User: The target is the bacterial ribonuclease VapC.

Target sequence: MNVFVDTSAILAVLDAGDTNHAQAKAFWEKTVGAGEGLVCHNYILVETSAVILRRLGVEAVRVFEHDIVPVLRLVWVTSEVHESAASAHLLASRRTLSLVDCASFEIMRRIGIRSAFAFDRHFQEYGHELLPG

Starting minibinder sequence: MDERRERFFRFLASLVTEEEREPFSSFVADLRRRIRRAAERGLFDFSGEYYLFQLFLHFLRRDEGRELSSEQRERFRRFVRQ

Computed backbone of the complex, before any changes:
């Protein structure tokens, strides 16, 4: 089974001060141990790296790059996916819904992933199952 | 002293080939250092056995694309349960 991994989940896993940390860590360890597909795309990597650097510093970025990224399956955002995501982003016209979110939804649709490891309610609003729940 | 972690590294060692022995030794040394560094900085503790096993699988795949057999993966599951 494949699960899409959002920036909010990775932050919760890495930051012991995150209110979702315990829940995220438990789900992450269970899912990695089961050998389930943990999927994200390259816009998530860029967004996550930037947020981790600001919140937690460069040593946390080292952990992300060396110890988180290798267990992820990376999907590259194509020009077609980007154009579709940009259109959806502008049509929604919501400050809280990002281009990265829209790219995530488009990739999930294209590869048939219905479940997201995330703490961002937009995934549920757009019809996806939020994990761990 | 983490006797469990050392048993786990010995278990992983039982899964490598002769050719992989030296690179594996370096991989483990690097993992120990990264685990220690992350702990010193209050970062995420990635030293759990499920997590380390995924990093080990990534190590095996890098140059040669080698996968563990179903039997070897089941041995890991039994190790974790003991």
């Amino acid at each position: 089974m494949n699960v899409f991994v959002d920036t909010s989940a990775i932050l919760a896993v890495l930051d012991a001060g995150d209110t979702n940390h315990a829940q995220a860590k438990a789900f992450w360890e269970k899912t990695v141990g089961a050998g389930e597909g943990l999927v994200c795309h390259n816009y998530i990597l860029v967004e996550t790296s930037a947020v981790i650097l600001r919140r937690l510093g460069v040593e946390a970025v080292r952990v992300f790059e060396h110890d988180i990224v290798p267990v992820l399956r990376l999907v590259w955002v194509t020009s077609e996916v980007h154009e579709s995501a940009a259109s959806a982003h502008l049509l929604a016209s919501r400050r809280t819904l990002s281009l990265v979110d829209c790219a995530s939804f488009e990739i999930m649709r294209r590869i048939g992933i219905r479940s997201a490891f995330a703490f961002d309610r937009h995934f549920q609003e757009y019809g996806h199952e939020l994990l761990p729940g | 002293m983490d006797e469990r972690r050392e048993r786990f590294f010995r278990f992983l060692a039982s899964l490598v080939t002769e050719e992989e022995r030296e690179p594996f030794s370096s991989f483990v040394a690097d993992l120990r250092r990264r685990i220690r560094r992350a702990a010193e900085r209050g970062l995420f503790d990635f030293s759990g056995e499920y997590y380390l096993f995924q990093l080990f699988l990534h190590f095996l795949r890098r140059d040669e694309g080698r996968e563990l057999s179903s039997e070897q993966r089941e041995r890991f599951r039994r190790f974790v349960r003991q």

Expert: All the structures and binding effects discussed here are predicted by computation, not measured in a laboratory.

User: What do the binder substitutions R34H and L55R do together?

Expert: The starting design has no reliable pose, so neither old residue has assignable contacts. The mutant is predicted to bind worse. Its placement is also uncertain, and the starting design remains the incumbent, the best so far.

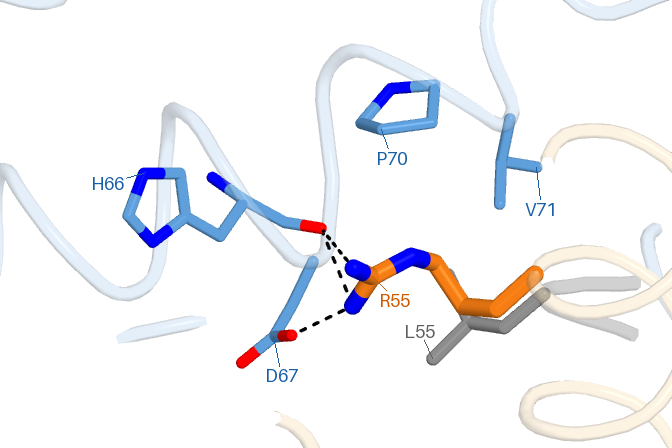
L55R is shown with the old side chain in gray, the new one in orange, and target H66, D67, P70 and V71 in blue. The close-ups each come from a single predicted structure, whose polar contacts are dashed; the text goes by what most predictions agree on, which may be fewer bonds.

User: What about L55V alone?

Expert: The modelled interaction gets weaker. Valine is shorter than leucine and less suited to a helix, which may matter, but neither design has a dependable pose.

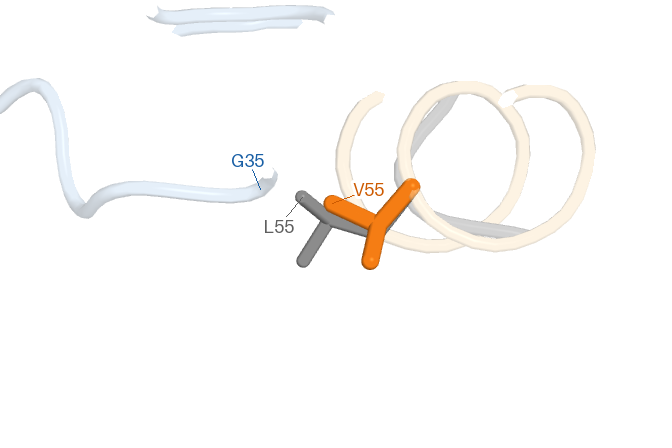
L55V appears with target G35, the old binder overlaid on the new pose.

User: And R37K, in the binder's second helix?

Expert: This substitution is predicted to weaken binding. It preserves the positive charge, and with the pose still unsettled, no contact explains the loss.

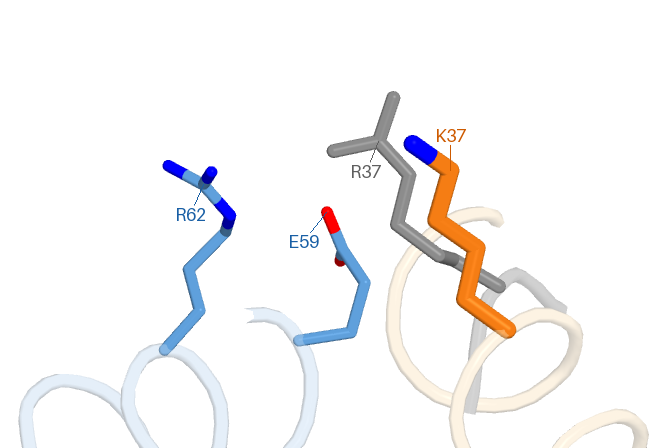
R37K is shown with target E59 and R62.

User: How does Y51F fare, in the third helix?

Expert: By the model, the mutant is less likely to bind. It lacks only the tyrosine hydroxyl, hinting that a polar group is useful here, though no partner can be identified.

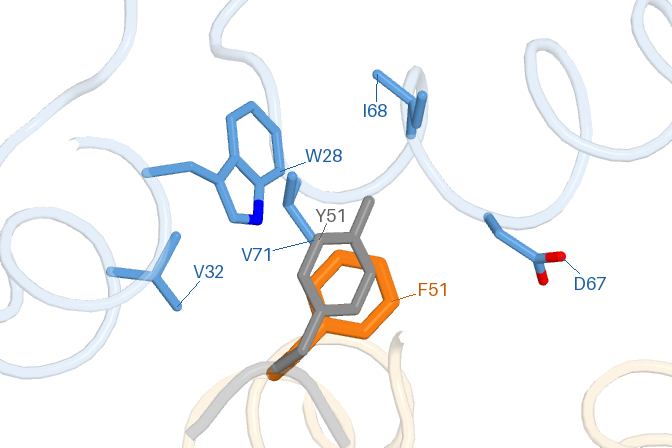
Y51F is drawn with target W28, V32, D67, I68 and V71.

User: What about A38V in the second helix with Q54W in the third?

Expert: Predicted binding is worse. Both side chains grow, but the placement stays uncertain and their effects cannot be separated.

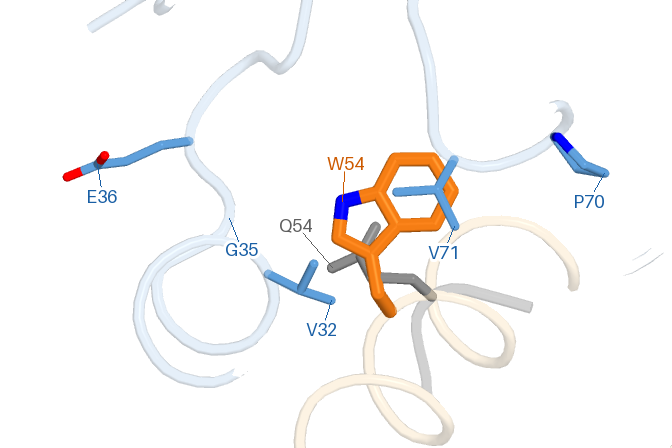
Q54W appears with target V32, G35, E36, P70 and V71.

User: And F46N, in the loop between those helices?

Expert: The modelled interaction weakens. Losing an aromatic surface could be the cost, although there is no trustworthy pose to check this against.

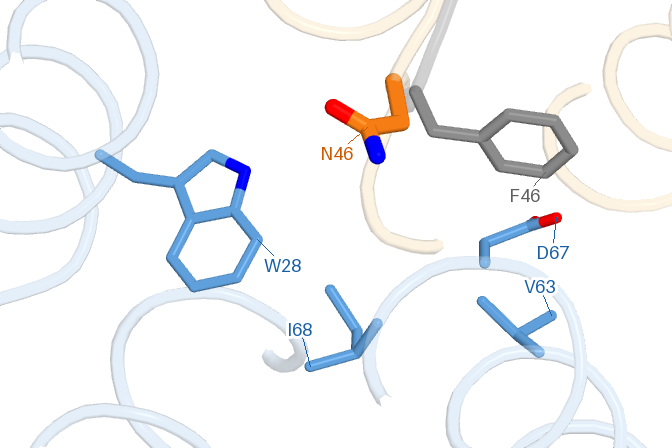
F46N is shown with target W28, V63, D67 and I68.

User: What does Y50D do, in the third helix?

Expert: Y50 has no assignable contacts. The mutant is predicted to bind far better and becomes the incumbent. The binder now takes a well-defined pose, with D50 against target G33. Glycine leaves the target's helical backbone exposed, so a short side chain may fit where a bulky ring cannot. Whether the charge helps is unclear.

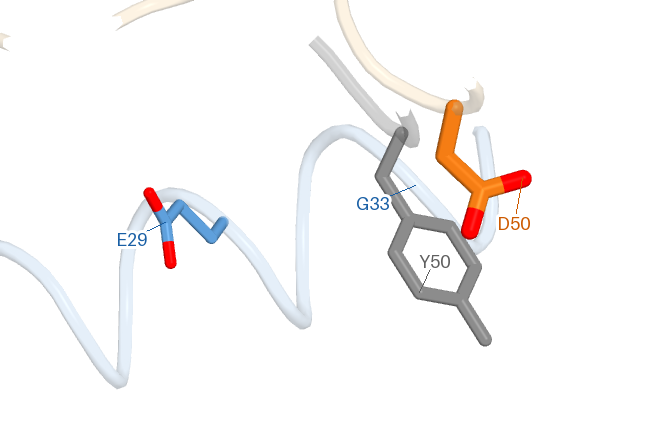
Y50D is drawn with target E29 and G33.

User: With D50 carried forward, what does R41G do?

Expert: R41, at the end of the second helix, rests against target E59. Replacing it is predicted to weaken binding. G41 makes no lasting contact; binder L43 picks up E59, while binder F46 loses target V63. A side chain here probably helps seat this end of the helix.

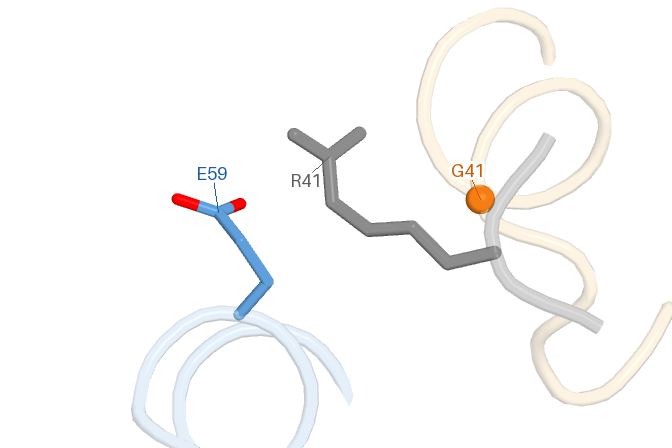
R41G appears with target E59.

User: What about Y51F together with H58S?

Expert: Binder Y51 hydrogen-bonds to target W28 and the backbone of D67, and lies against W28, V32 and V71. Binder H58 touches target P70. The mutant is far less likely to bind, by the model, and has no reliable pose. Phenylalanine cannot make those hydrogen bonds and serine offers proline little surface, so either could contribute.

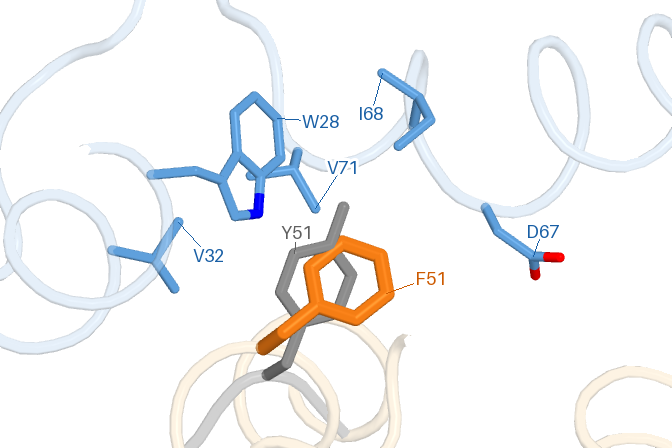
Y51F is shown with target W28, V32, D67, I68 and V71.

User: And A38S?

Expert: A38 only grazes target V63. Predicted binding is about the same, so the incumbent stays. S38 also just brushes V63, perhaps why the hydroxyl matters little. Elsewhere, binder G42 gains a backbone hydrogen bond with target A16 and binder F44 reaches target I68, while binder F46 leaves V63.

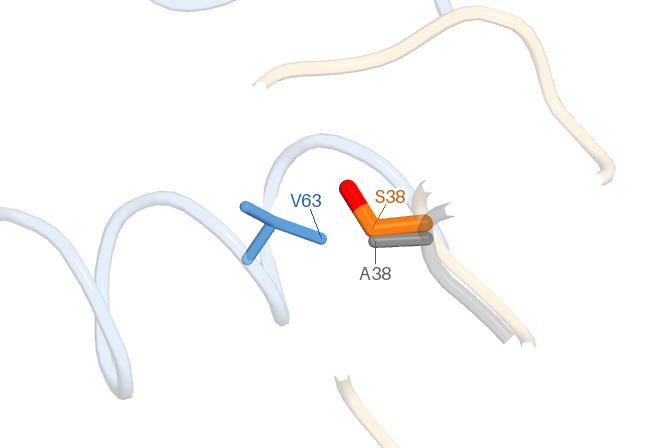
A38S is drawn with target V63.

User: What happens next door, with A39R?

Expert: A39 has no consistent contact with the target. The modelled interaction gets stronger, and this mutant becomes the incumbent. R39 also stays off the target, but in the binder's loop G42 bonds to the backbone of target A16, L43 meets target L14, and F44 meets target I68. The benefit may be indirect, though the G42 and F44 contacts also appear with A38S, without a gain.

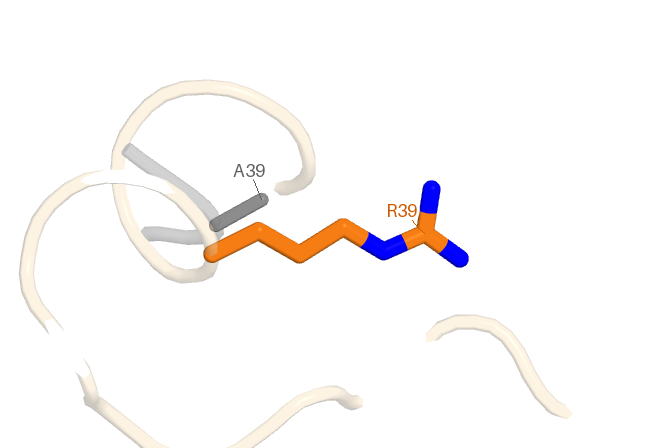
A39R is shown with no target residue near enough to draw.

User: Keeping D50 and R39, what about H58W?

Expert: H58, in the third helix, leans on target P70. The mutant is predicted to bind worse. W58 still touches P70 but finds no new partner, so the larger ring may simply fit less comfortably.

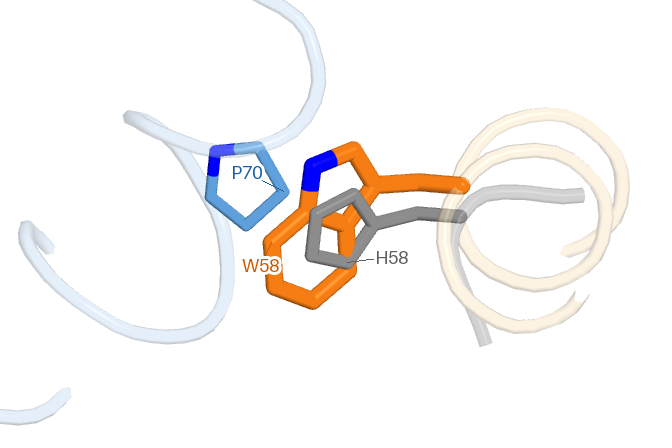
H58W appears with target P70.

User: And E49D?

Expert: E49, early in the third helix, makes no persistent target contact. Binding is predicted to weaken. D49 makes none either, so contacts do not explain this; aspartate's lower helix propensity is one possibility.

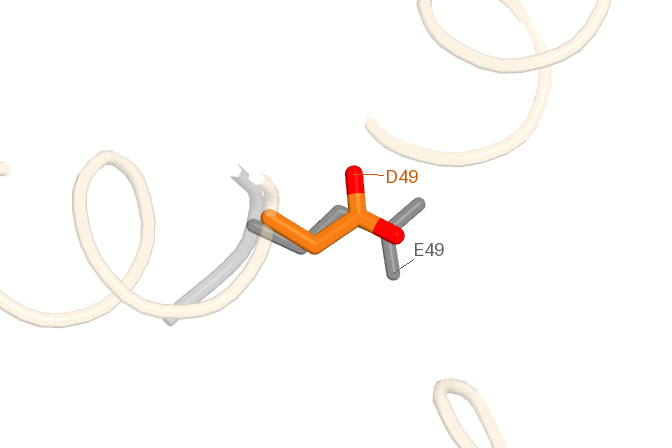
E49D is shown without target residues, as none lies close enough.

User: How do L43F and H58M fare together?

Expert: Binder L43 nestles against target L14 and A60, and H58 against target P70. The modelled interaction gets much weaker, and the pose becomes uncertain. A rigid ring may crowd the leucine's site, or methionine may suit P70 poorly; neither effect is isolated.

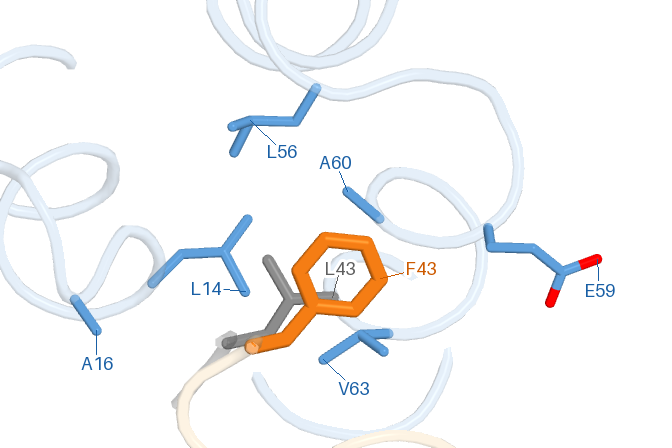
L43F is drawn with target L14, A16, L56, E59, A60 and V63.

User: What about L31A with G42A?

Expert: L31, in the second helix, skims target D67, while G42 shares a backbone hydrogen bond with target A16. The pair is predicted to weaken binding greatly, leaving no dependable pose. Glycine may allow a turn that alanine strains, and L31 may support the binder's fold, but the blame cannot be assigned.

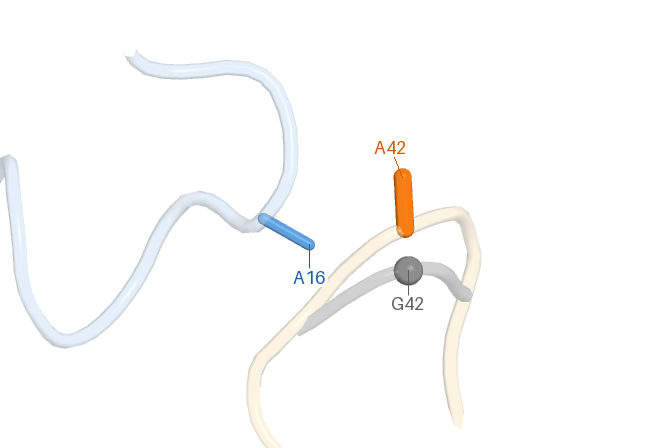
G42A appears with target A16.

User: And R41L with Y51H?

Expert: R41 touches target E59. Y51 lies against target W28, V32, D67 and V71, hydrogen-bonding to W28 and the D67 backbone. The mutant is more likely to bind, by the model, and becomes the incumbent. L41 still touches E59, suggesting that a positive charge is unnecessary there. H51 keeps the hydrogen bonds and the packing against W28 and V71, so a smaller polar ring seems sufficient.

Elsewhere, binder L43 gains target V63, D50 takes over target V32 from binder Q54, and F44 loses target I68. Neither substitution can take sole credit.

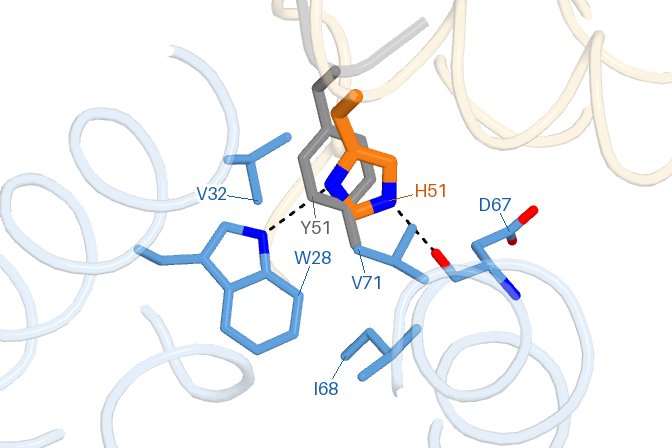
Y51H is shown with target W28, V32, D67, I68 and V71.

User: From that incumbent, what do L43V and H58R do?

Expert: L43 sits against target L14, A60 and V63, and H58 against target P70. Predicted binding is far worse. V43 keeps L14 and V63 but misses A60, while R58 still meets P70. Binder G42 loses its bond to target A16 and D50 leaves target G33, although binder Q54 gains target G33 and V71. Valine may be too short to seat the loop, but arginine could share the blame.

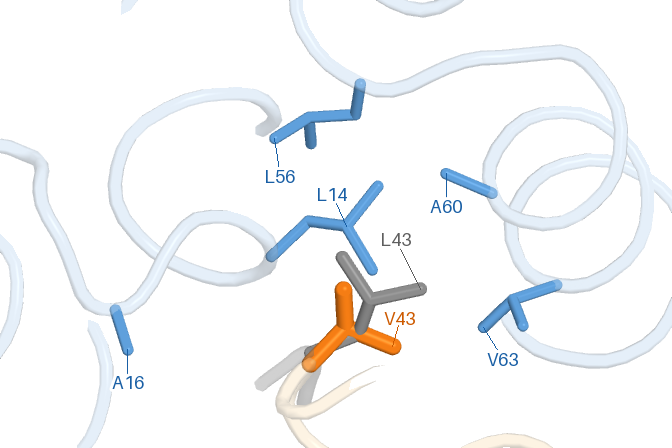
L43V is drawn with target L14, A16, L56, A60 and V63.

User: What about S25A with Q54A?

Expert: Binder S25, in the second helix, has no regular target partner, and Q54 only brushes target V32 and V71. The modelled interaction is essentially unchanged, so neither is kept. A25 stays off the target, A54 settles against V71, and binder F44 regains target I68. The glutamine's amide appears dispensable.

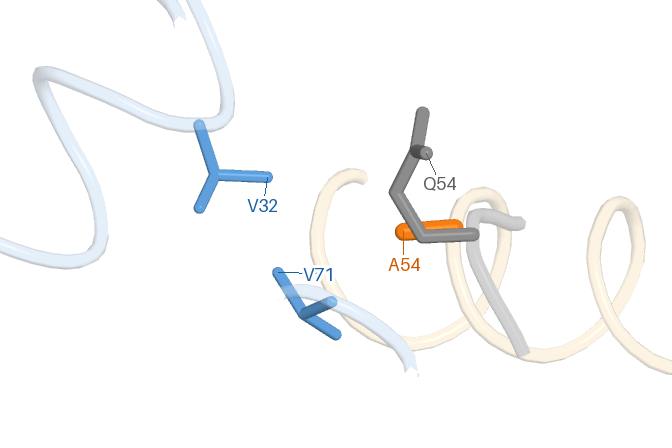
Q54A appears with target V32 and V71.

User: And A38S combined with D63E?

Expert: A38 lightly touches target V63, while the binder's own D63, in the third helix, has no stable target contact. The mutant is predicted to bind better and becomes the incumbent. S38 remains marginal and E63 gains no partner. Binder F44 and Q54 gain target I68 and V71 respectively, and F46 loses target V63.

Similar gains accompany S25A with Q54A, so they explain little. Glutamate may stabilize the helix, and A38S alone is neutral in an earlier incumbent, but D63E is never tried alone.

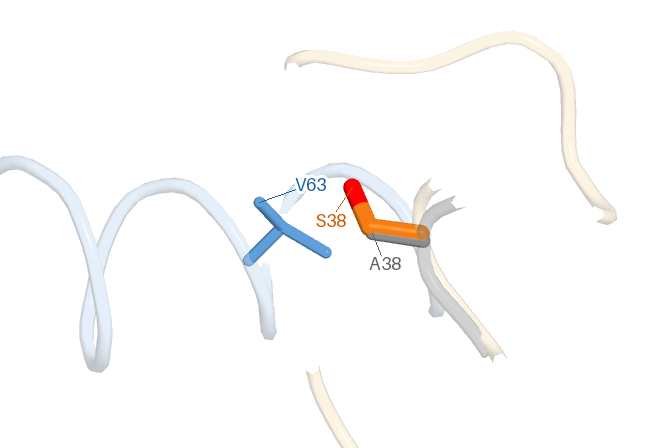
A38S is shown with target V63.

User: Which design is best overall?

Expert: The one carrying A38S, A39R, R41L, Y50D, Y51H and D63E. It is predicted to bind far better than the start, with a confidently modelled interface.

Final sequence: MDERRERFFRFLASLVTEEEREPFSSFVADLRRRIRRSRELGLFDFSGEDHLFQLFLHFLRREEGRELSSEQRERFRRFVRQ

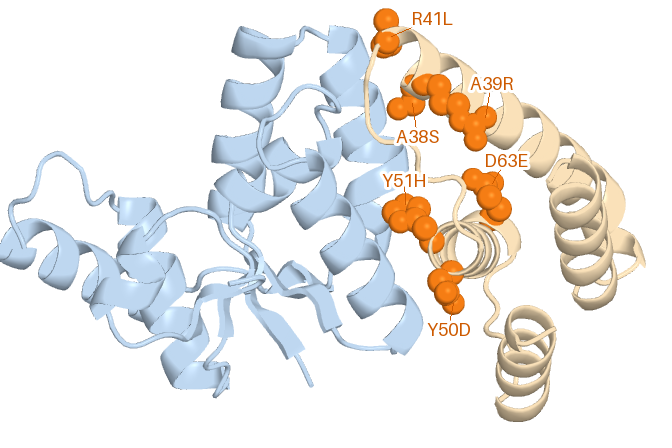
The final complex shows the target in pale blue and the binder in pale orange, with side chains that differ from the start as orange spheres.

User: What does this target want from a binder?

Expert: The predictions favor a glycine-led hydrophobic loop. Binder G42 and F44 make backbone hydrogen bonds with target A16 and L14 respectively. L43 fits against target L14, A60 and V63, while the F44 ring covers target V13, L14, K25, W28 and I68. Just before the loop, position 41 appears to need a side chain long enough to reach target E59. Target D67 forms a salt bridge with binder R34 and is flanked by binder F46 and L55.

In the third helix, they favor a short residue such as aspartate at 50, against target V32 and G33; Y50D gives the clearest predicted gain. Position 51 suits a ring that can hydrogen-bond to target W28 and the D67 backbone. L55 and H58 cover target P70, and position 54 seems to accept glutamine or alanine beside target V71. Away from the interface, R39 is favored, as is S38 paired with E63.

The predictions disfavor tyrosine at 50, phenylalanine at 51, glycine at 41, aspartate at 49 and tryptophan at 58. Changing G42, L43 or H58 also looks risky, although the large predicted losses all come from paired substitutions.